The binder covers a patch of HsaB, the reductase subunit of a flavin-dependent monooxygenase from Mycobacteriales, where a short helix and its flanking loops lie beside several strands.

Target sequence: MTNAFSTHVLRDAYGRHPAGVVFVGAFVDGEPCGLTASSFVPVSLEPALVSFCVQKTSKTWPKLASSRSLGISVLSEGHKNAIRTLSAKSGNRFADVTVTTSDQGAVFVNSCGLWLEGEIDQIVDAGDHVIVVVRLTSVTVHDEEASPVIFYRSACRVLAADIDSAG

The starting design is a 79-residue minibinder that meets this surface with its third and fourth helices: SEIERRLGRYGKRLLRRARRLMRAIEAGESVKELYRQLQRLRKMRFKYEDDGKLSDEEMRYLRSVIIAIIKEIMERAAQ

The two are predicted to dock like this:
Amino acid sequence: MTNAFSTHVLRDAYGRHPAGVVFVGAFVDGEPCGLTASSFVPVSLEPALVSFCVQKTSKTWPKLASSRSLGISVLSEGHKNAIRTLSAKSGNRFADVTVTTSDQGAVFVNSCGLWLEGEIDQIVDAGDHVIVVVRLTSVTVHDEEASPVIFYRSACRVLAADIDSAG
Amino acid sequence: SEIERRLGRYGKRLLRRARRLMRAIEAGESVKELYRQLQRLRKMRFKYEDDGKLSDEEMRYLRSVIIAIIKEIMERAAQ
């Protein structure tokens, strides 16, 4: 066994990897529910698979995992101020966003450049998290330009303008 | 319990499978095997739903049972 790392050392180190932020949602027991994650990874093109990680202590995940279908929304820069509310442990998580629900019960955050819908393919035990692999059933790319929000060094950030686009 | 008495054949089959999974959790089965059994239970449930074998009442009840199972697996895996 390697030496134990302190939690704050690992969080600081991991935060140096810039990541998008996704919202994972479903309509369960008559209301929308969901969680945010900065661990989203595309996994496979054939079959079409994506993944994200969930803490084993999540109170929300059991409800989401009971759903047939999950909506995955790649959050845009316009959501940077809403992410705190979306990630809250209590209160109305959807107070600062509007959502769309699919026929299969997936919940999406509006004004995103990408929506993915899918079904859980497998759940992999991984330390204090699980890795959730989702097989996609629908991909919607919104043509309007929607720059992603980026999670980097414990903060939501936006992309700078492309130098090549200006030149 | 009262809803359990009213379950049809397919609802009872799902409940028996769910109870088997709960016993596996109590018996200390590996987390990997528990998630494998959970996924099989989920696929069976959704197939019965797609085939029209479950009433709305049955679907709501069995969802609550499955949520409870997922909570138990996560709790055991977090120790």

All the structures are predicted, and the binding outcomes are computed from them rather than measured. Each design adds one mutation to the incumbent, the best design so far.

We begin with Q to L at position 39, in the binder's third helix, where glutamine hydrogen-bonds to the backbone of target I120 and D121. In this model, the mutation appears to leave the binder better at binding, and this design becomes the incumbent. Leucine only grazes the target strand from I120 to I123. Perhaps a nonpolar side chain is cheaper to shield from water here, though such light contacts explain little.

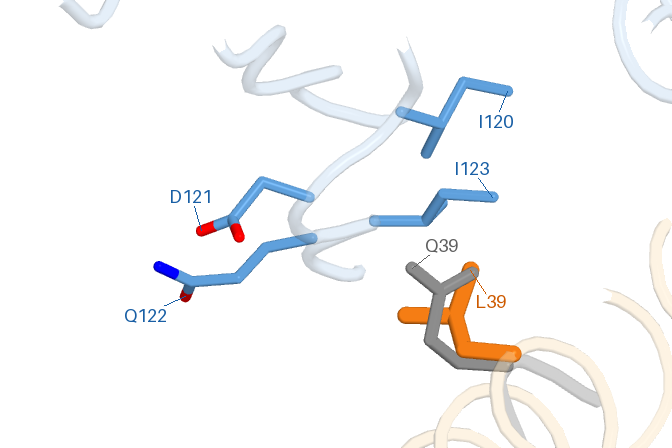
Q to L at position 39 beside target I120 to I123, with the old side chain gray, the new one orange and target residues blue. In every panel, a dashed line is a polar contact in that particular model; the text goes by what most predictions agree on, which may be fewer bonds.

In the fourth helix, R to Q at position 63 replaces an arginine salt-bridged to target D29. This variant should bind about as well as the incumbent, which stays. Glutamine hydrogen-bonds to target S66 instead, and binder I66 and I70 also reach that serine, possibly compensating.

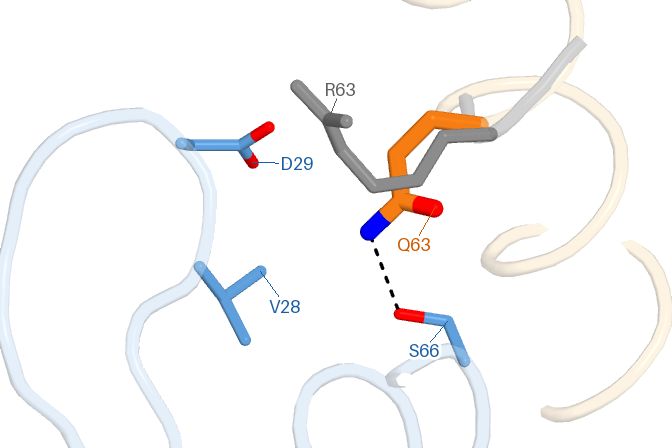
R to Q at position 63, with target V28, D29 and S66.

R to I at position 42 removes an arginine that hydrogen-bonds to the backbone of target A65 and S67. The computed binding call is no change, so we keep arginine. Isoleucine merely brushes target A65 and S66, suggesting those hydrogen bonds are dispensable or offset by small gains nearby.

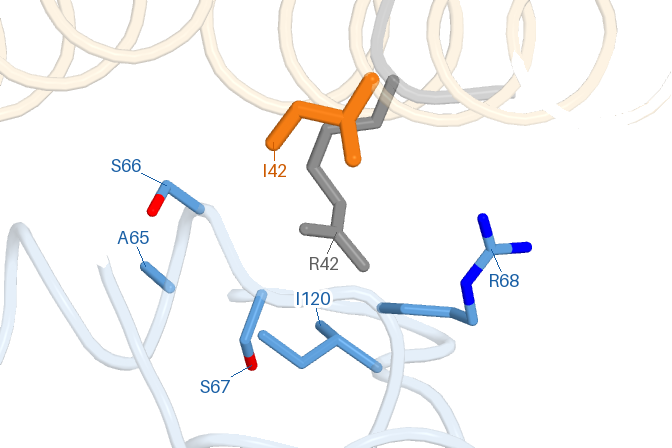
R to I at position 42, with target A65 to R68 and I120.

M to K at position 74 changes a fourth-helix residue nestled against target K56, W61 and P62. I'd call it a predicted loser for binding, and methionine stays. Lysine hydrogen-bonds to the backbone of target S58 but leaves W61, while binder I67 slips off target P62 and K63. A positive charge beside the target's K56 is probably unwelcome.

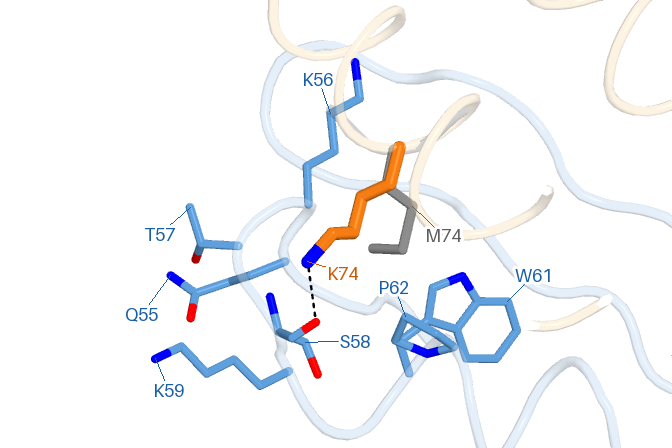
M to K at position 74, with target K56, S58, W61 and P62.

M to T at position 74 puts a short, uncharged side chain in place of that same methionine. The modelled binder appears no better or worse at binding, and the incumbent stands. Threonine retains only target K56, so lysine's trouble more likely came from its charge than from losing W61.

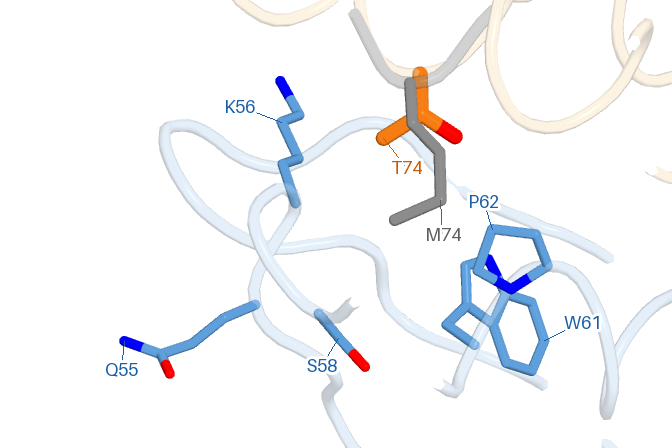
M to T at position 74, with target K56, W61 and P62.

Back in the third helix, F to D at position 46 replaces a ring lying against target R68. The variant should bind about as well as the incumbent and is not adopted. Aspartate still touches R68, and although no salt bridge appears, its charge may partly make up for the lost ring.

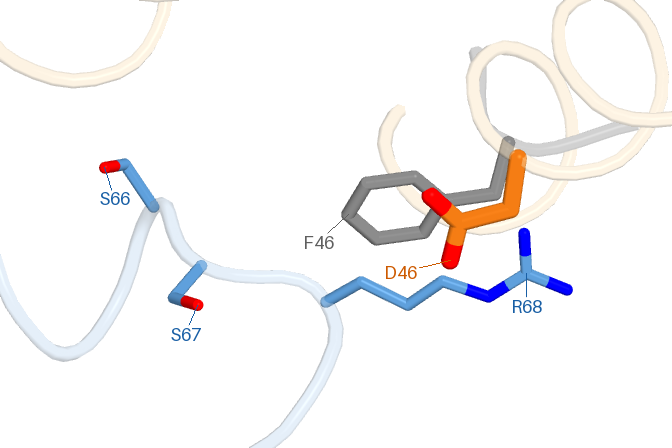
F to D at position 46, with target S66, S67 and R68.

I to D at position 67 changes a fourth-helix residue that rests on the target's helix at P62, K63 and S66. The predicted binding call is a large loss, and isoleucine stays. Aspartate hydrogen-bonds to S66 but gives up the packing. Likely a carboxylate pays heavily for shedding water here while offering P62 no nonpolar partner.

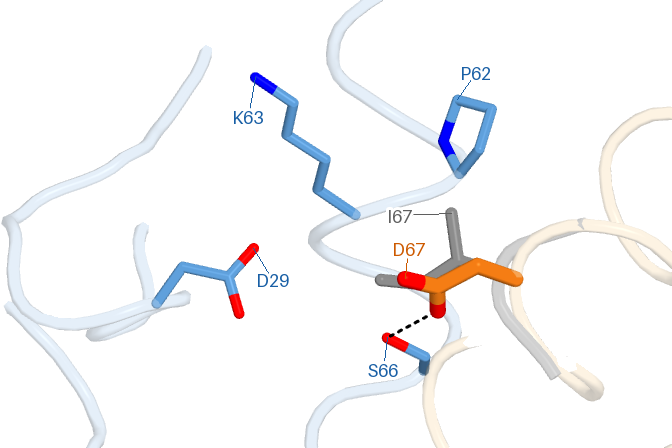
I to D at position 67, with target P62, K63 and S66.

D to S at position 50 removes the third-helix aspartate that forms a salt bridge with target R68. I'd call this neutral for predicted binding, so the incumbent holds. Serine hardly reaches R68, and the bridge may be worth little because water competes well for both charges.

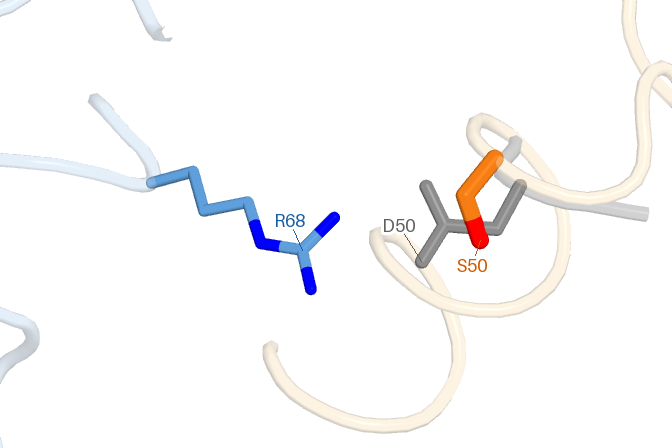
D to S at position 50, with target R68.

Y to K at position 35 replaces a third-helix ring seated on target I123 and V130. In this model, the binder comes out far worse at binding, and the mutation is dropped. Lysine keeps I123 and forms a salt bridge with target D125, but loses V130, and binder V31 parts from D125. An ion pair seems a poor trade for covering these hydrophobic strand residues.

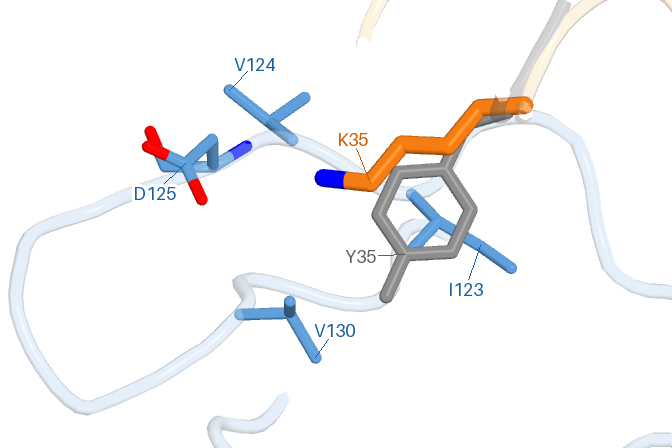
Y to K at position 35, with target I123, D125 and V130.

L to I at position 39 alters the leucine that skims target I120 to I123. We should expect binding on a par with the incumbent, which keeps leucine. Isoleucine lightly touches just I120 and D121, suggesting that nonpolar character matters more here than exact shape.

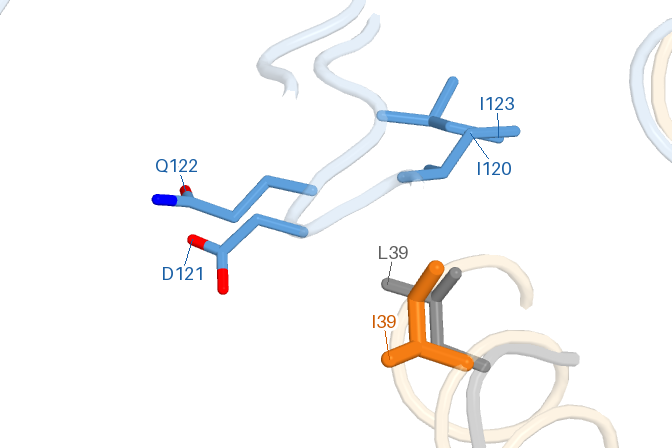
L to I at position 39, with target I120 to I123.

F to L at position 46 swaps the ring against target R68 for an aliphatic side chain. The computed binding call is a loss, so phenylalanine remains. Leucine still lies against R68 and even adds a backbone hydrogen bond to it, so the contacts don't explain the result. Arginine may prefer an aromatic face or a short acid to plain hydrocarbon.

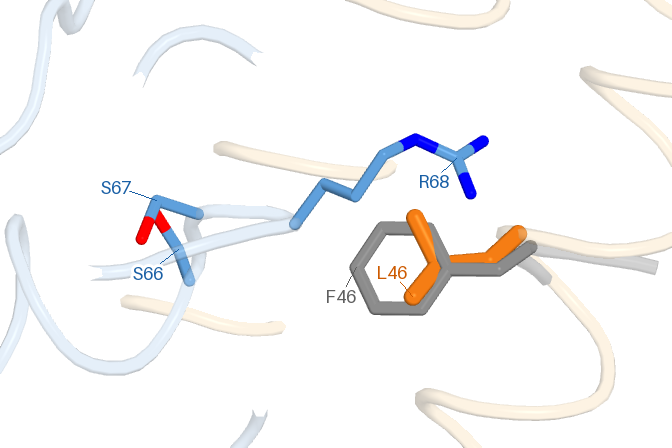
F to L at position 46, with target S66, S67 and R68.

F to E at position 46 replaces the same ring beside target R68 with a longer acid than aspartate. I'd call it a loser for modelled binding, and it is set aside. Glutamate touches R68 but comes close to target E119, while binder K43 approaches target R135. These like-charge pairings, not seen with aspartate, may account for the difference.

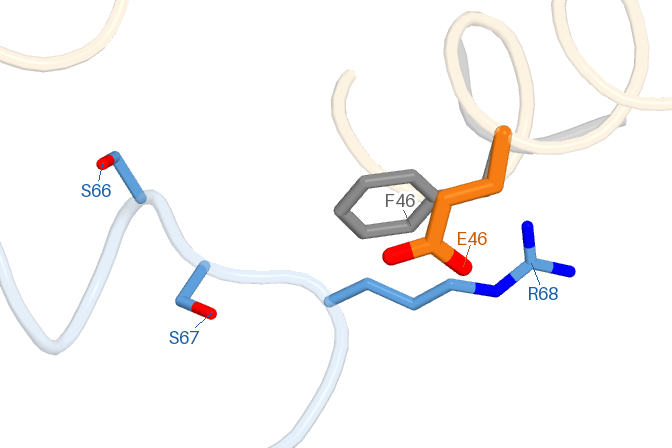
F to E at position 46, with target S66, S67 and R68.

I to V at position 67 trims the side chain resting on target P62, K63 and S66. In this model, binding appears neither better nor worse, and the incumbent is unchanged. Valine holds only P62. Set beside the aspartate result, this suggests that a nonpolar contact with the proline is what counts.

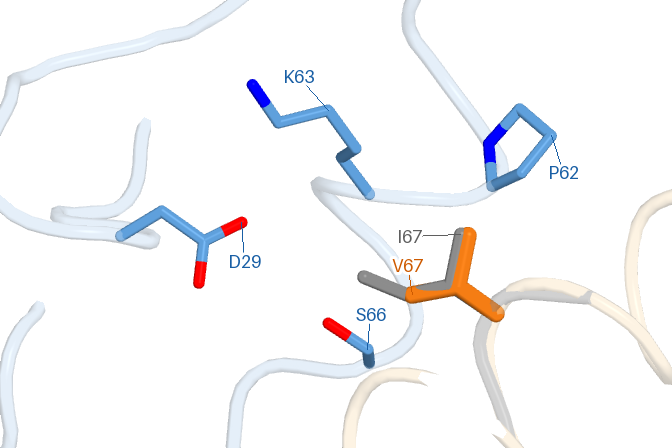
I to V at position 67, with target P62, K63 and S66.

Y to F at position 35 takes the hydroxyl off the ring covering target I123 and V130. This variant should bind more tightly than the incumbent, and it takes over, carrying L39 along. Phenylalanine keeps the same partners, plausibly sparing the cost of a polar group against a greasy surface. Binder M74 shifts from target P62 to V130, but it also did so with lysine at 35, so that shift alone is an unlikely explanation.

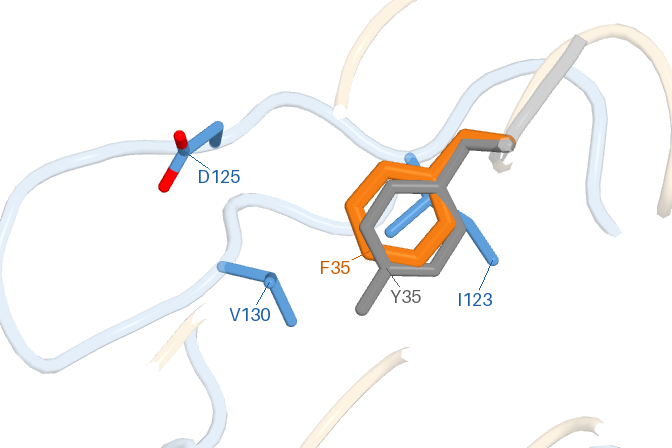
Y to F at position 35, with target I123, D125 and V130.

K to E at position 71 reverses the charge of a fourth-helix residue leaning on target P62. The predicted binding call is no change, and lysine is retained. Glutamate leans on P62 too, so the contact probably uses the hydrocarbon stem that both side chains share.

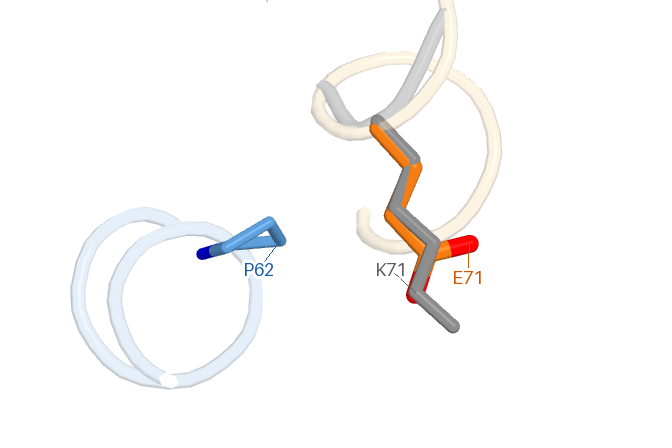
K to E at position 71, with target P62.

R to K at position 9 falls in the binder's second helix, where arginine has no lasting contact with the target. I'd call it neutral for computed binding, and the incumbent stays. Lysine makes no steady contact either, as one might expect of a conservative mutation away from the interface.

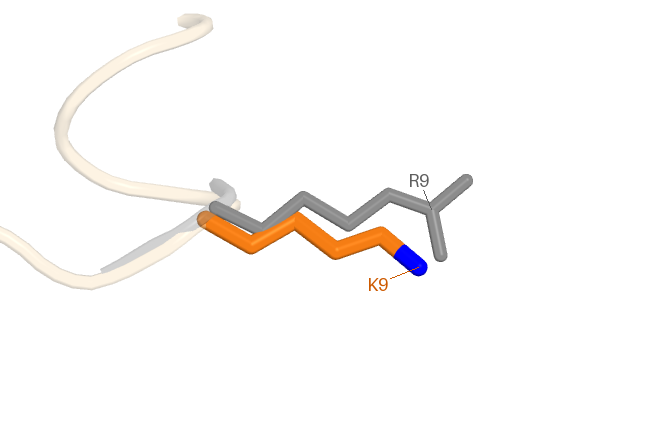
R to K at position 9, with no target residue near enough to draw.

V to I at position 31 enlarges a third-helix residue that sits against target D125. The modelled binder appears no better or worse at binding, so valine stays. Isoleucine meets the same aspartate, and its extra carbon seems to find no new partner.

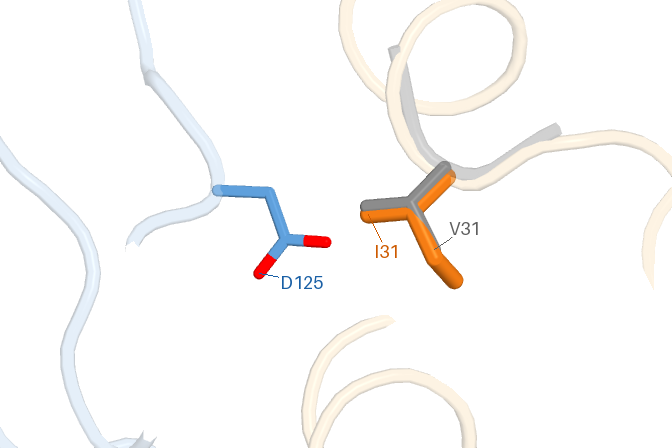
V to I at position 31, with target D125.

The best design overall carries Q to L at position 39 and Y to F at position 35. Its interface is confidently predicted, and it is expected to bind better than the starting design.

Final sequence: SEIERRLGRYGKRLLRRARRLMRAIEAGESVKELFRQLLRLRKMRFKYEDDGKLSDEEMRYLRSVIIAIIKEIMERAAQ

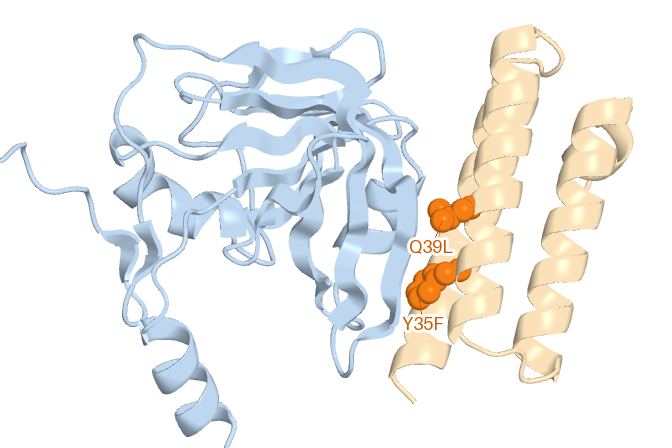
The whole final complex, with the target pale blue, the binder pale orange and the side chains that differ from the start as orange spheres.

The predictions favor a binder that brings nonpolar side chains to both the target's strands and its helix. Binder positions 35 and 67 seem to carry the most weight: 35 wants an aromatic ring, preferably phenylalanine, over target I123 and V130, and 67 wants isoleucine or valine on target P62. Along the strand, position 39 does well with leucine or isoleucine. Position 74 accepts methionine or threonine beside target K56, and position 46 accepts phenylalanine or aspartate against target R68.

The polar contacts from binder positions 42, 50 and 63 look individually expendable, and position 71 tolerates either charge. The substitutions to avoid are lysine at 35 and aspartate at 67 above all, followed by lysine at 74 and leucine or glutamate at 46. In these models, a new salt bridge or hydrogen bond does not repay putting a charge on the target's hydrophobic patches.